Student: The target is a DNA-binding protein from Actinomycetes, possibly just one domain of it, and the binder is an antibody Fv.

Target sequence: MEHKLLTLADVAELLNTSSAQVYALVRSGELPAMKMGGRGQWRIDPERLRQYIDRAHEQTQDWVKQNPMTRDEAVTEVDG

Starting binder: VH: QVQLQQSRAELARPGASVKMSCKASGYTLILNAFQWVKQRPGQALEWIGYILPQIGYTKNNQKFKDKATLTADKSSSTAYMQLSSLTSDDSAVYYCAREANLNIYWGQGTTLTVSS VL: DIVLTQSPAILSVTPGDSVSLSCRASQSVDNFLHWYQQRSHESPRLLITYATSRASGIPSRFSGNGSGTDFTLNINSVETEDFGMYFCQQNWDSPFTFGGGTKLEIK

Folding the sequences together gives this model.
Amino acid sequence: MEHKLLTLADVAELLNTSSAQVYALVRSGELPAMKMGGRGQWRIDPERLRQYIDRAHEQTQDWVKQNPMTRDEAVTEVDG
Amino acid sequence: QVQLQQSRAELARPGASVKMSCKASGYTLILNAFQWVKQRPGQALEWIGYILPQIGYTKNNQKFKDKATLTADKSSSTAYMQLSSLTSDDSAVYYCAREANLNIYWGQGTTLTVSS
Amino acid sequence: DIVLTQSPAILSVTPGDSVSLSCRASQSVDNFLHWYQQRSHESPRLLITYATSRASGIPSRFSGNGSGTDFTLNINSVETEDFGMYFCQQNWDSPFTFGGGTKLEIK
């Protein structure tokens, strides 16, 4: 079915991060989500996740344009 | 840098099914969706749906719910669209598109002709 | 469904003219509005992403503005290669939708 909501675990897999980090994004309001059920089960609309990813890319590109790497800077930001 | 290569043109009979492909090459983020778009001659573009290859999540335009089935093979960076129960209204150019690096890359299109 | 209404449908101009193309959304799409150029028998070419950001390799004579429901693509000093179809597209909410297009043609 092409129309379902994502769990925190689904989002963690997509972002290649932990469920704890996704929970932090949801609690901070950076990633819009809905709390469902009596146990606080979280659900994320894939459209809002897509929007979040897109905005993060835009913000990163703006940062990179304003902070060009110099020859003397060590490359210490490595995704591992 | 990012390129989308679509499968060759298709000729089909009414009532048949076809499956077309879209292979991404170059650096892409696995989080980005593959989108599918239809364009009949002289007409505006219509969005068919997208697939998130990492988890197989799909979202379809309700208009195409029973027409198009979207799948993907994340290991080969290839998305597929199957069109079923073909009619002449399905004759169109079909594009795939993928967002990467604040750009939207488009395939060259696959032309489908449905004729008796 | 979010309807995108483009105007005018046809815009006839002479090279060197400056023009504005309008796209209005039936409800807010924030800044998730993109502009494409399409020449005959070609794939769409991205011009402006997220309402205002020029895509890589797009000349500075193209610019976009707007947010929410009202968006404009500006072409300063139209060149001969600019004639063709222009579409807006929203990817705020599914179904994603395209405008009907504006044909930019030589007067």
């Amino acid at each position: 079915m092409e129309h379902k909501l994502l769990t925190l675990a689904d989002v963690a897999e997509l972002l290649n991060t932990s469920s704890a980090q996704v929970y932090a994004l949801v609690r901070s309001g950076e990633l819009p989500a809905m709390k469902m059920g009596g146990r606080g089960q979280w659900r994320i609309d894939p459209e809002r996740l897509r929007q979040y990813i897109d905005r993060a890319h835009e913000q990163t590109q703006d940062w990179v344009k304003q902070n060009p790497m110099t020859r003397d800077e060590a490359v210490t930001e490595v995704d591992g | 840098q990012v390129q989308l290569q679509q499968s060759r043109a298709e000729l089909a009979r009414p009532g048949a099914s076809v499956k077309m492909s879209c292979k991404a090459s170059g650096y892409t983020l696995i989080l980005n969706a593959f989108q599918w778009v239809k364009q009949r001659p002289g007409q505006a573009l219509e969005w068919i749906g997208y697939i998130l290859p990492q988890i197989g999540y799909t979202k379809n335009n309700q208009k195409f719910k029973d027409k198009a089935t979207l799948t993907a093979d994340k290991s080969s960076s290839t998305a597929y669209m199957q069109l079923s129960s073909l009619t002449s209204d399905d004759s169109a150019v079909y594009y795939c598109a993928r967002e990467a690096n604040l750009n939207i890359y488009w395939g060259q299109g696959t032309t489908l002709t449905v004729s008796s | 469904d979010i309807v995108l209404t483009q105007s005018p449908a046809i815009l006839s101009v002479t090279p060197g003219d400056s023009v504005s193309l309008s796209c209005r959304a039936s409800q807010s799409v924030d800044n998730f509005l993109h502009w494409y150029q399409q020449r005959s028998h070609e794939s769409p070419r991205l011009l402006i992403t997220y309402a205002t950001s020029r895509a890589s390799g797009i000349p500075s004579r193209f610019s976009g503005n707007g947010s929410g429901t009202d968006f404009t693509l500006n072409i300063n000093s139209v060149e001969t290669e600019d004639f063709g179809m222009y579409f807006c597209q929203q990817n705020w909410d599914s179904p994603f939708t395209f405008g009907g297009g504006t044909k930019l043609e030589i007067k």

Where is the site?

Tutor: Mainly on helices, at L14 and from P46 to Q61, with loop residues near the N-terminus and at D45. All structures are predicted, and effects on binding are computed from them, not measured. Numbering is sequential along each chain; binder residues carry VH or VL, and the rest are the target's.

Student: The starting design has no reliable pose, so no contacts to go by. What does VH I55Y + VL D30N + VL S53R do?

Tutor: It ranks lower, and the start remains the current lead. The variant has no reliable pose either, so contacts cannot say why.

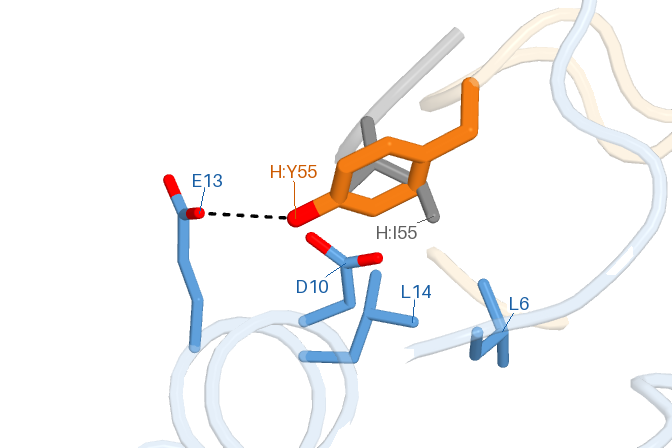
VH I55Y near target L6, D10, E13 and L14; in close-ups, old side chains are gray, new ones orange and target residues blue. Each close-up shows one of several predicted models, with close polar atoms joined by dashes; the text counts only contacts that most of the models share.

Student: And VH A33Y, in CDR-H1 of that same unplaced antibody?

Tutor: Computed binding goes up, making this the current lead. A pose emerges with the tyrosine against R50. An aromatic ring offers arginine a broad face that alanine lacks, which probably helps settle the complex.

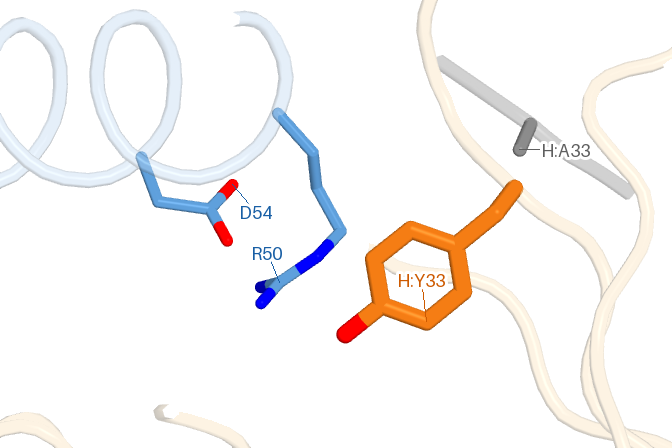
VH A33Y with target R50 and D54.

Student: Next is VL D30E + VL S53N + VL D93N. VL D30 forms a salt bridge with R55, VL S53 has no steady partner, and VL D93 pairs with R48 while sitting near the like-charged E47.

Tutor: The ranking hardly moves, so the current lead stays. VL E30 keeps the bridge, VL N53 hydrogen-bonds to K65, and VL N93 trades both charge interactions for a hydrogen bond to R48. VH Q54 loses L14. Gains and losses may cancel.

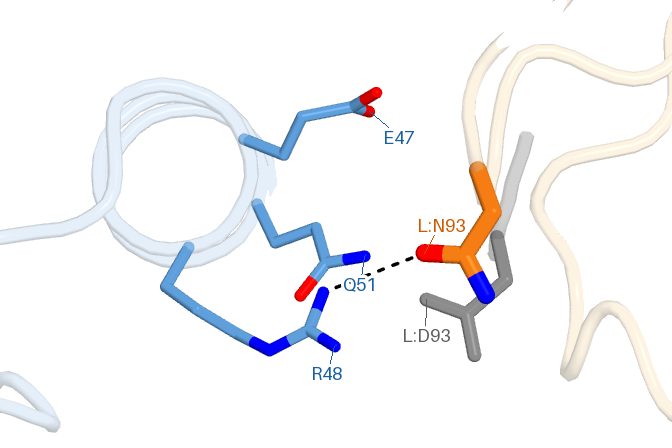
VL D93N with target E47, R48 and Q51.

Student: What about VH L102G + VL N91D? The CDR-H3 leucine rests on H57, E58 and Q61, and the CDR-L3 asparagine has a backbone hydrogen bond to R50.

Tutor: That is a far poorer predicted binder, with no trustworthy pose. Glycine removes the side chain covering that helix, and aspartate adds a charge that may be hard to bury. Either could be responsible.

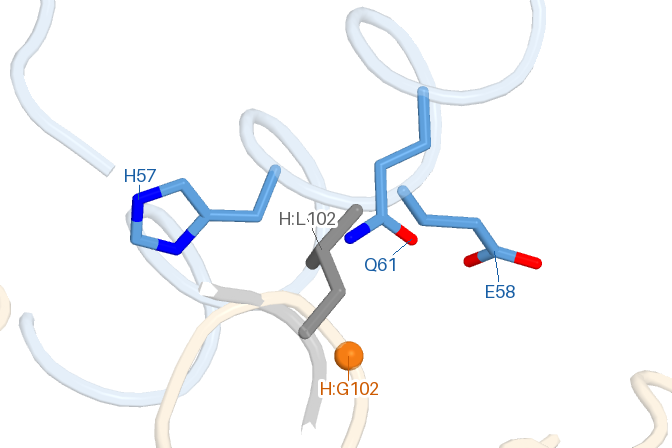
VH L102G with target H57, E58 and Q61.

Student: How does VH N32D fare? That CDR-H1 asparagine makes no lasting contact.

Tutor: Computed binding is essentially unchanged, and the mutation is not kept. The aspartate finds no partner in this pose either.

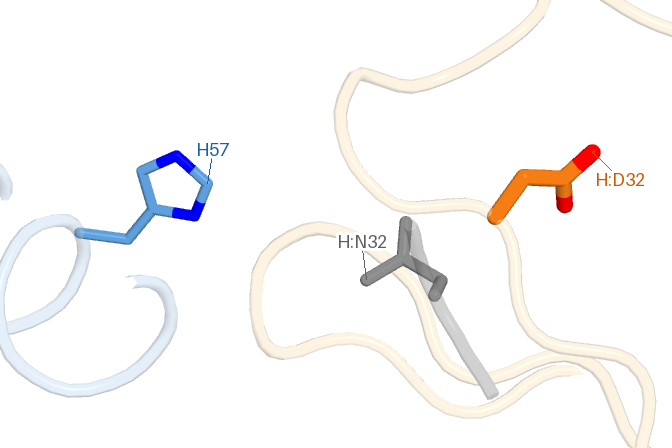
VH N32D with target H57.

Student: Then VH G56N + VL S53N, in CDR-H2 and CDR-L2, where neither residue steadily touches the target?

Tutor: It ranks level with the current lead, which stands. Neither asparagine engages, so the earlier bond to K65 seems undependable.

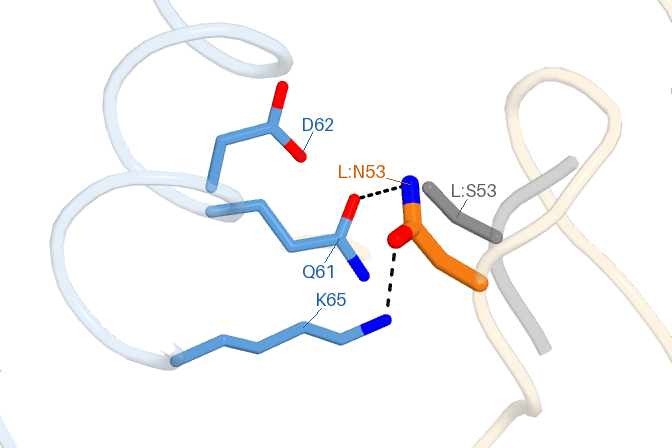
VL S53N with target Q61, D62 and K65.

Student: Consider VH Y33R + VH I55T + VL S53N. The tyrosine lies against R50, the isoleucine against L14, and the serine is free.

Tutor: The calculation disfavors it, and the pose becomes uncertain. Arginine would put positive charge beside R50, while threonine offers L14 less hydrophobic surface. These are likelier causes than VL S53N, which has appeared in two neutral variants.

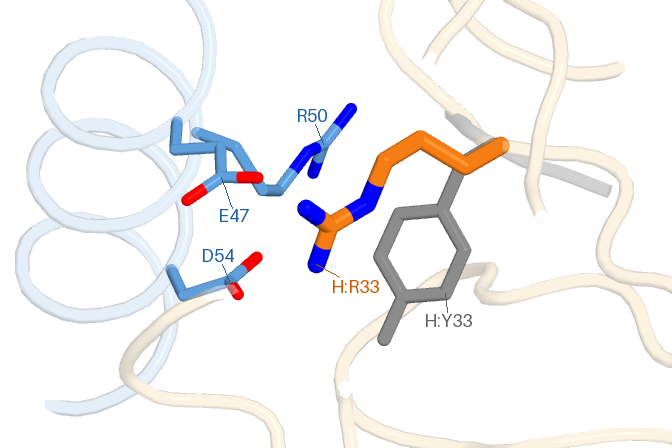
VH Y33R with target E47, R50 and D54.

Student: What happens with VH T58Q + VL F96D? The threonine only grazes E2, and the CDR-L3 phenylalanine presses on R50.

Tutor: Computed binding drops sharply, and no clear pose survives. Aspartate might look like a partner for arginine, but replacing the ring probably leaves a gap and a poorly solvated charge. The glutamine's share is unknown.

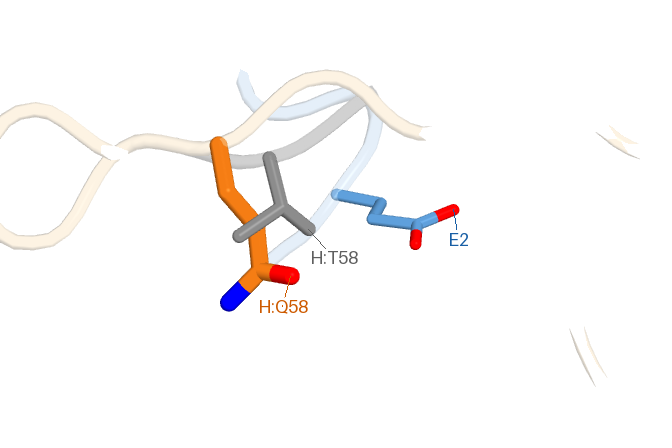
VH T58Q with target E2, the variant laid onto the earlier design's pose.

Student: Now VH I55L + VL W92H + VL S94D. VH I55 contacts L14. VL W92 leans on Q51, with backbone hydrogen bonds to R50 and Q51, and VL S94 has one to E47.

Tutor: This is expected to hurt a great deal, and the antibody can no longer be placed confidently. Histidine covers less of Q51, aspartate could repel E47, and leucine changes the shape facing L14. Their effects cannot be separated.

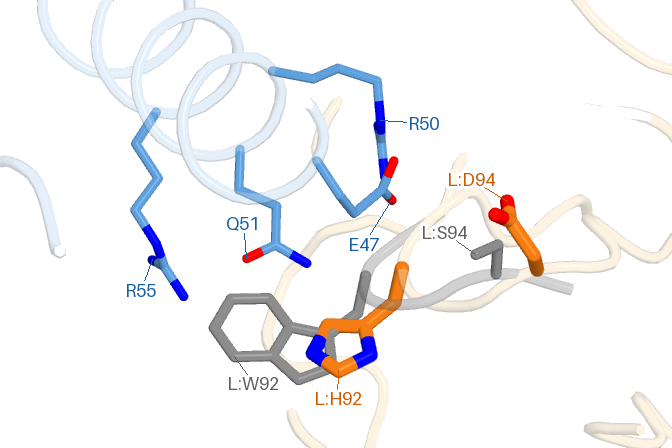
VL W92H + VL S94D with target E47, R50, Q51 and R55.

Student: And VH G56L, at a glycine with no steady contact?

Tutor: The calculation is indifferent, so it is not kept. The leucine stays unengaged. Elsewhere, VH I30, VH L31 and VH L52 gain packing on L15, R50 and L14 respectively, while VL S94 loses its bond to E47 and VL D93 moves away from that charge. The rearrangement apparently evens out.

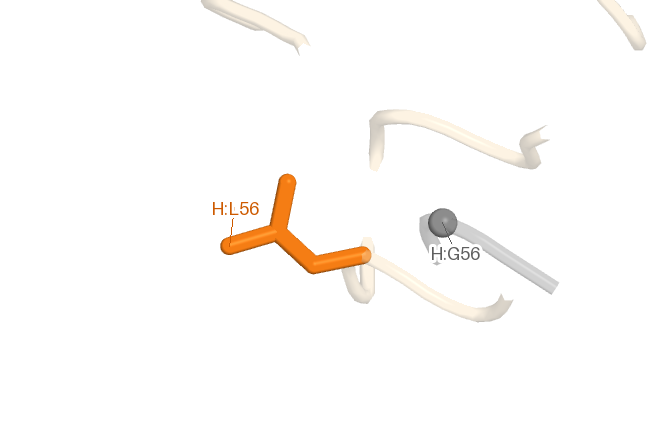
VH G56L, with no target residue close enough to be drawn.

Student: What of VH Y33E + VL N31Y + VL F32D? VH Y33 sits on R50. In CDR-L1, VL N31 brushes R55 and E58, and VL F32 covers Q51 and D54.

Tutor: It ranks far lower, without a credible pose. Two contacting rings become acids, both near D54, so lost packing and repulsion are plausible. At VH 33, neither charge has succeeded in place of tyrosine, though both came with other mutations.

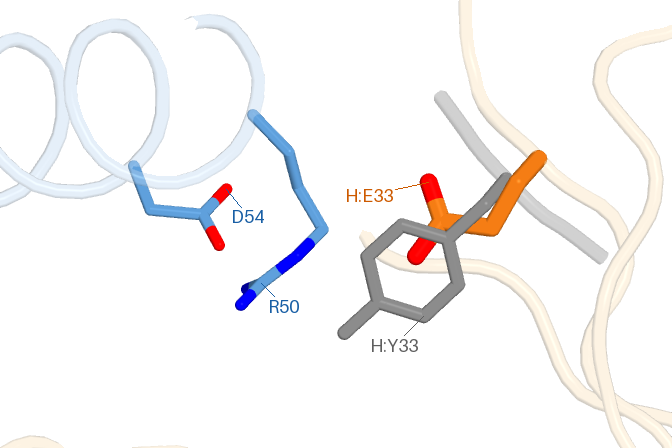
VH Y33E with target R50 and D54, the variant laid onto the earlier design's pose.

Student: Next, VH L52F + VL D30E. The CDR-H2 leucine has no stable contact, and the aspartate pairs with R55.

Tutor: The pair is favored by the calculation and becomes the current lead. VH F52 reaches R50 and I53, VL E30 preserves the salt bridge, and VH Y33 adds packing and a hydrogen bond to D54. VH L31 and VH Q54 lose L14, and VH L102 loses H57. Another ring around R50 is an appealing explanation, but this step does not isolate it.

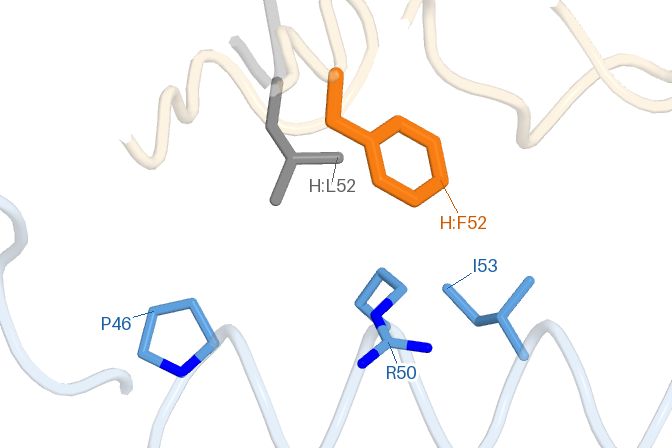
VH L52F with target P46, R50 and I53.

Student: What does VH N32D do on this background? The asparagine still has no steady partner.

Tutor: This time it gives a better predicted binder and is carried forward. The pose shifts. The aspartate only skims R50, but the backbones of VH I30 and VH L31 now hydrogen-bond to that arginine, and VH L31 meets L49. VH L29 leaves H57, and VH Y33 leaves D54. The benefit may come from reseating CDR-H1, and it evidently depends on the surrounding sequence.

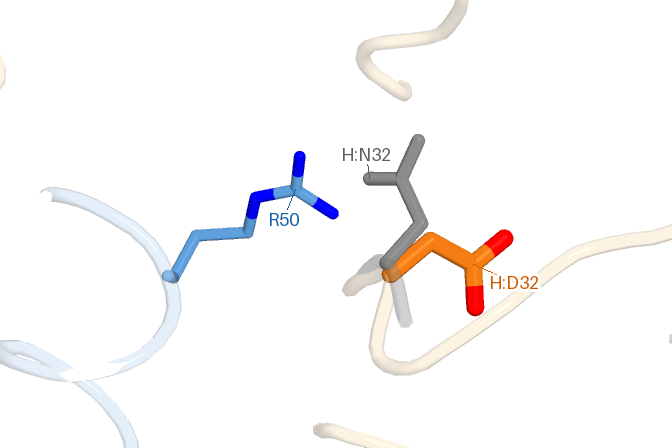
VH N32D with target R50, the old binder laid onto the new pose.

Student: How about VH L29A + VH E99G + VL F96W? The leucine is now unengaged, the CDR-H3 glutamate sits near D54, and the phenylalanine now rests on E47.

Tutor: Computed binding rises, and all three enter the current lead. VH A29 and VH G99 make no steady contact, and VL W96 only just reaches E47. However, VH L31 gains packing on R50 and VH F52 on E47, while VH N101 hydrogen-bonds to H57. Relieving repulsion with D54 may let the loops settle, though no single mutation can claim the credit.

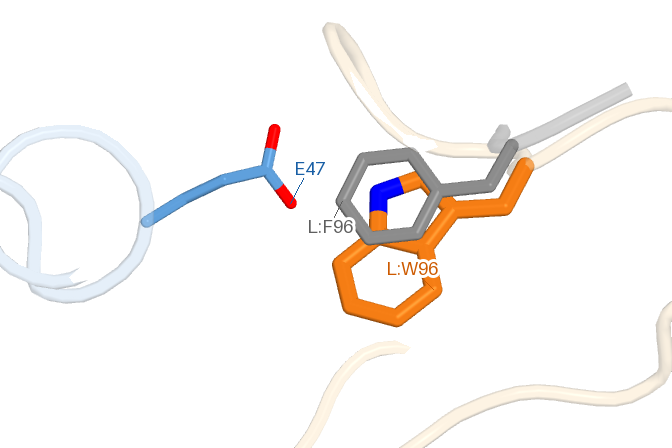
VL F96W with target E47.

Student: And VH N101G + VL S53N? VH N101 has that bond to H57, while VL S53 remains free.

Tutor: It is expected to hurt, so both are dropped. VH G101 makes a backbone hydrogen bond to R50, and VL N53 grazes E58 and Q61. Salt bridges join VH D32 to R50 and VH K59 to D45, and VH I30 reaches L14. But the H57 bond goes, VH F52 loses P46 and E47, and VH Q54 loses L14. The new charge pairs apparently do not repay those losses.

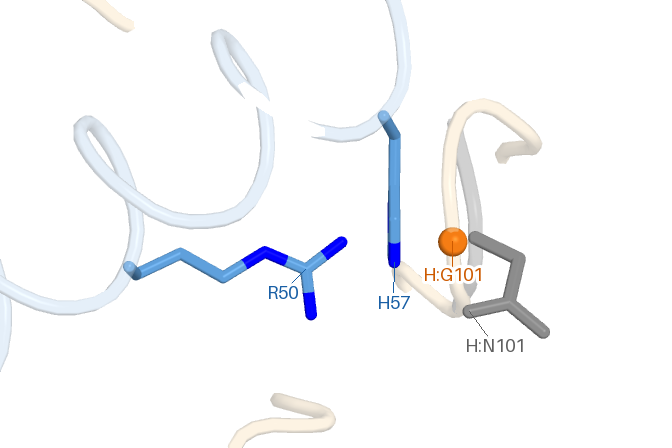
VH N101G with target R50 and H57.

Student: Which design comes out best overall?

Tutor: The one carrying VH L29A + VH N32D + VH A33Y + VH L52F + VH E99G + VL D30E + VL F96W. It is a far better predicted binder than the start, although its interface is modelled with only moderate confidence.

Final sequence: VH: QVQLQQSRAELARPGASVKMSCKASGYTAILDYFQWVKQRPGQALEWIGYIFPQIGYTKNNQKFKDKATLTADKSSSTAYMQLSSLTSDDSAVYYCARGANLNIYWGQGTTLTVSS VL: DIVLTQSPAILSVTPGDSVSLSCRASQSVENFLHWYQQRSHESPRLLITYATSRASGIPSRFSGNGSGTDFTLNINSVETEDFGMYFCQQNWDSPWTFGGGTKLEIK

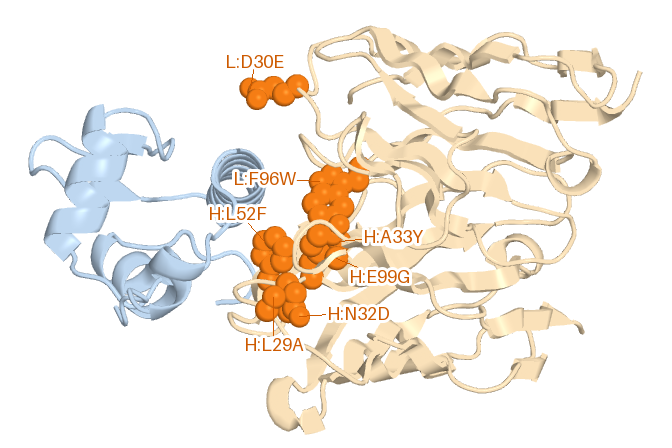
The whole final complex, target pale blue and binder pale orange, with side chains that differ from the start as orange spheres.

Student: So what does this target want from a binder?

Tutor: The predictions favor surrounding R50 with rings at VH Y33 and VH F52, a hydrophobic side chain at VH L31, and CDR-H1 backbone hydrogen bonds, apparently helped by VH D32. VH I55 and VH Y57 extend the packing over L14, P46 and the N-terminal loop. Along the helix, VL W92 and VL F32 supply aromatic cover for Q51, and VH L102 lies across D54, H57 and E58.

Polar partners complete the modelled interface: acids at VL 30 and VL 93 for R55 and R48, VH N101 for H57, VL Y50 for D54, and hydroxyls at VH Y50 and VL S94 for E47. Several of these were never varied, and most others changed only in groups. With that caution, the predictions disfavor replacing contacting rings with charges, stripping VH 101 or VH 102 to glycine, and crowding E47 or D54 with further acids.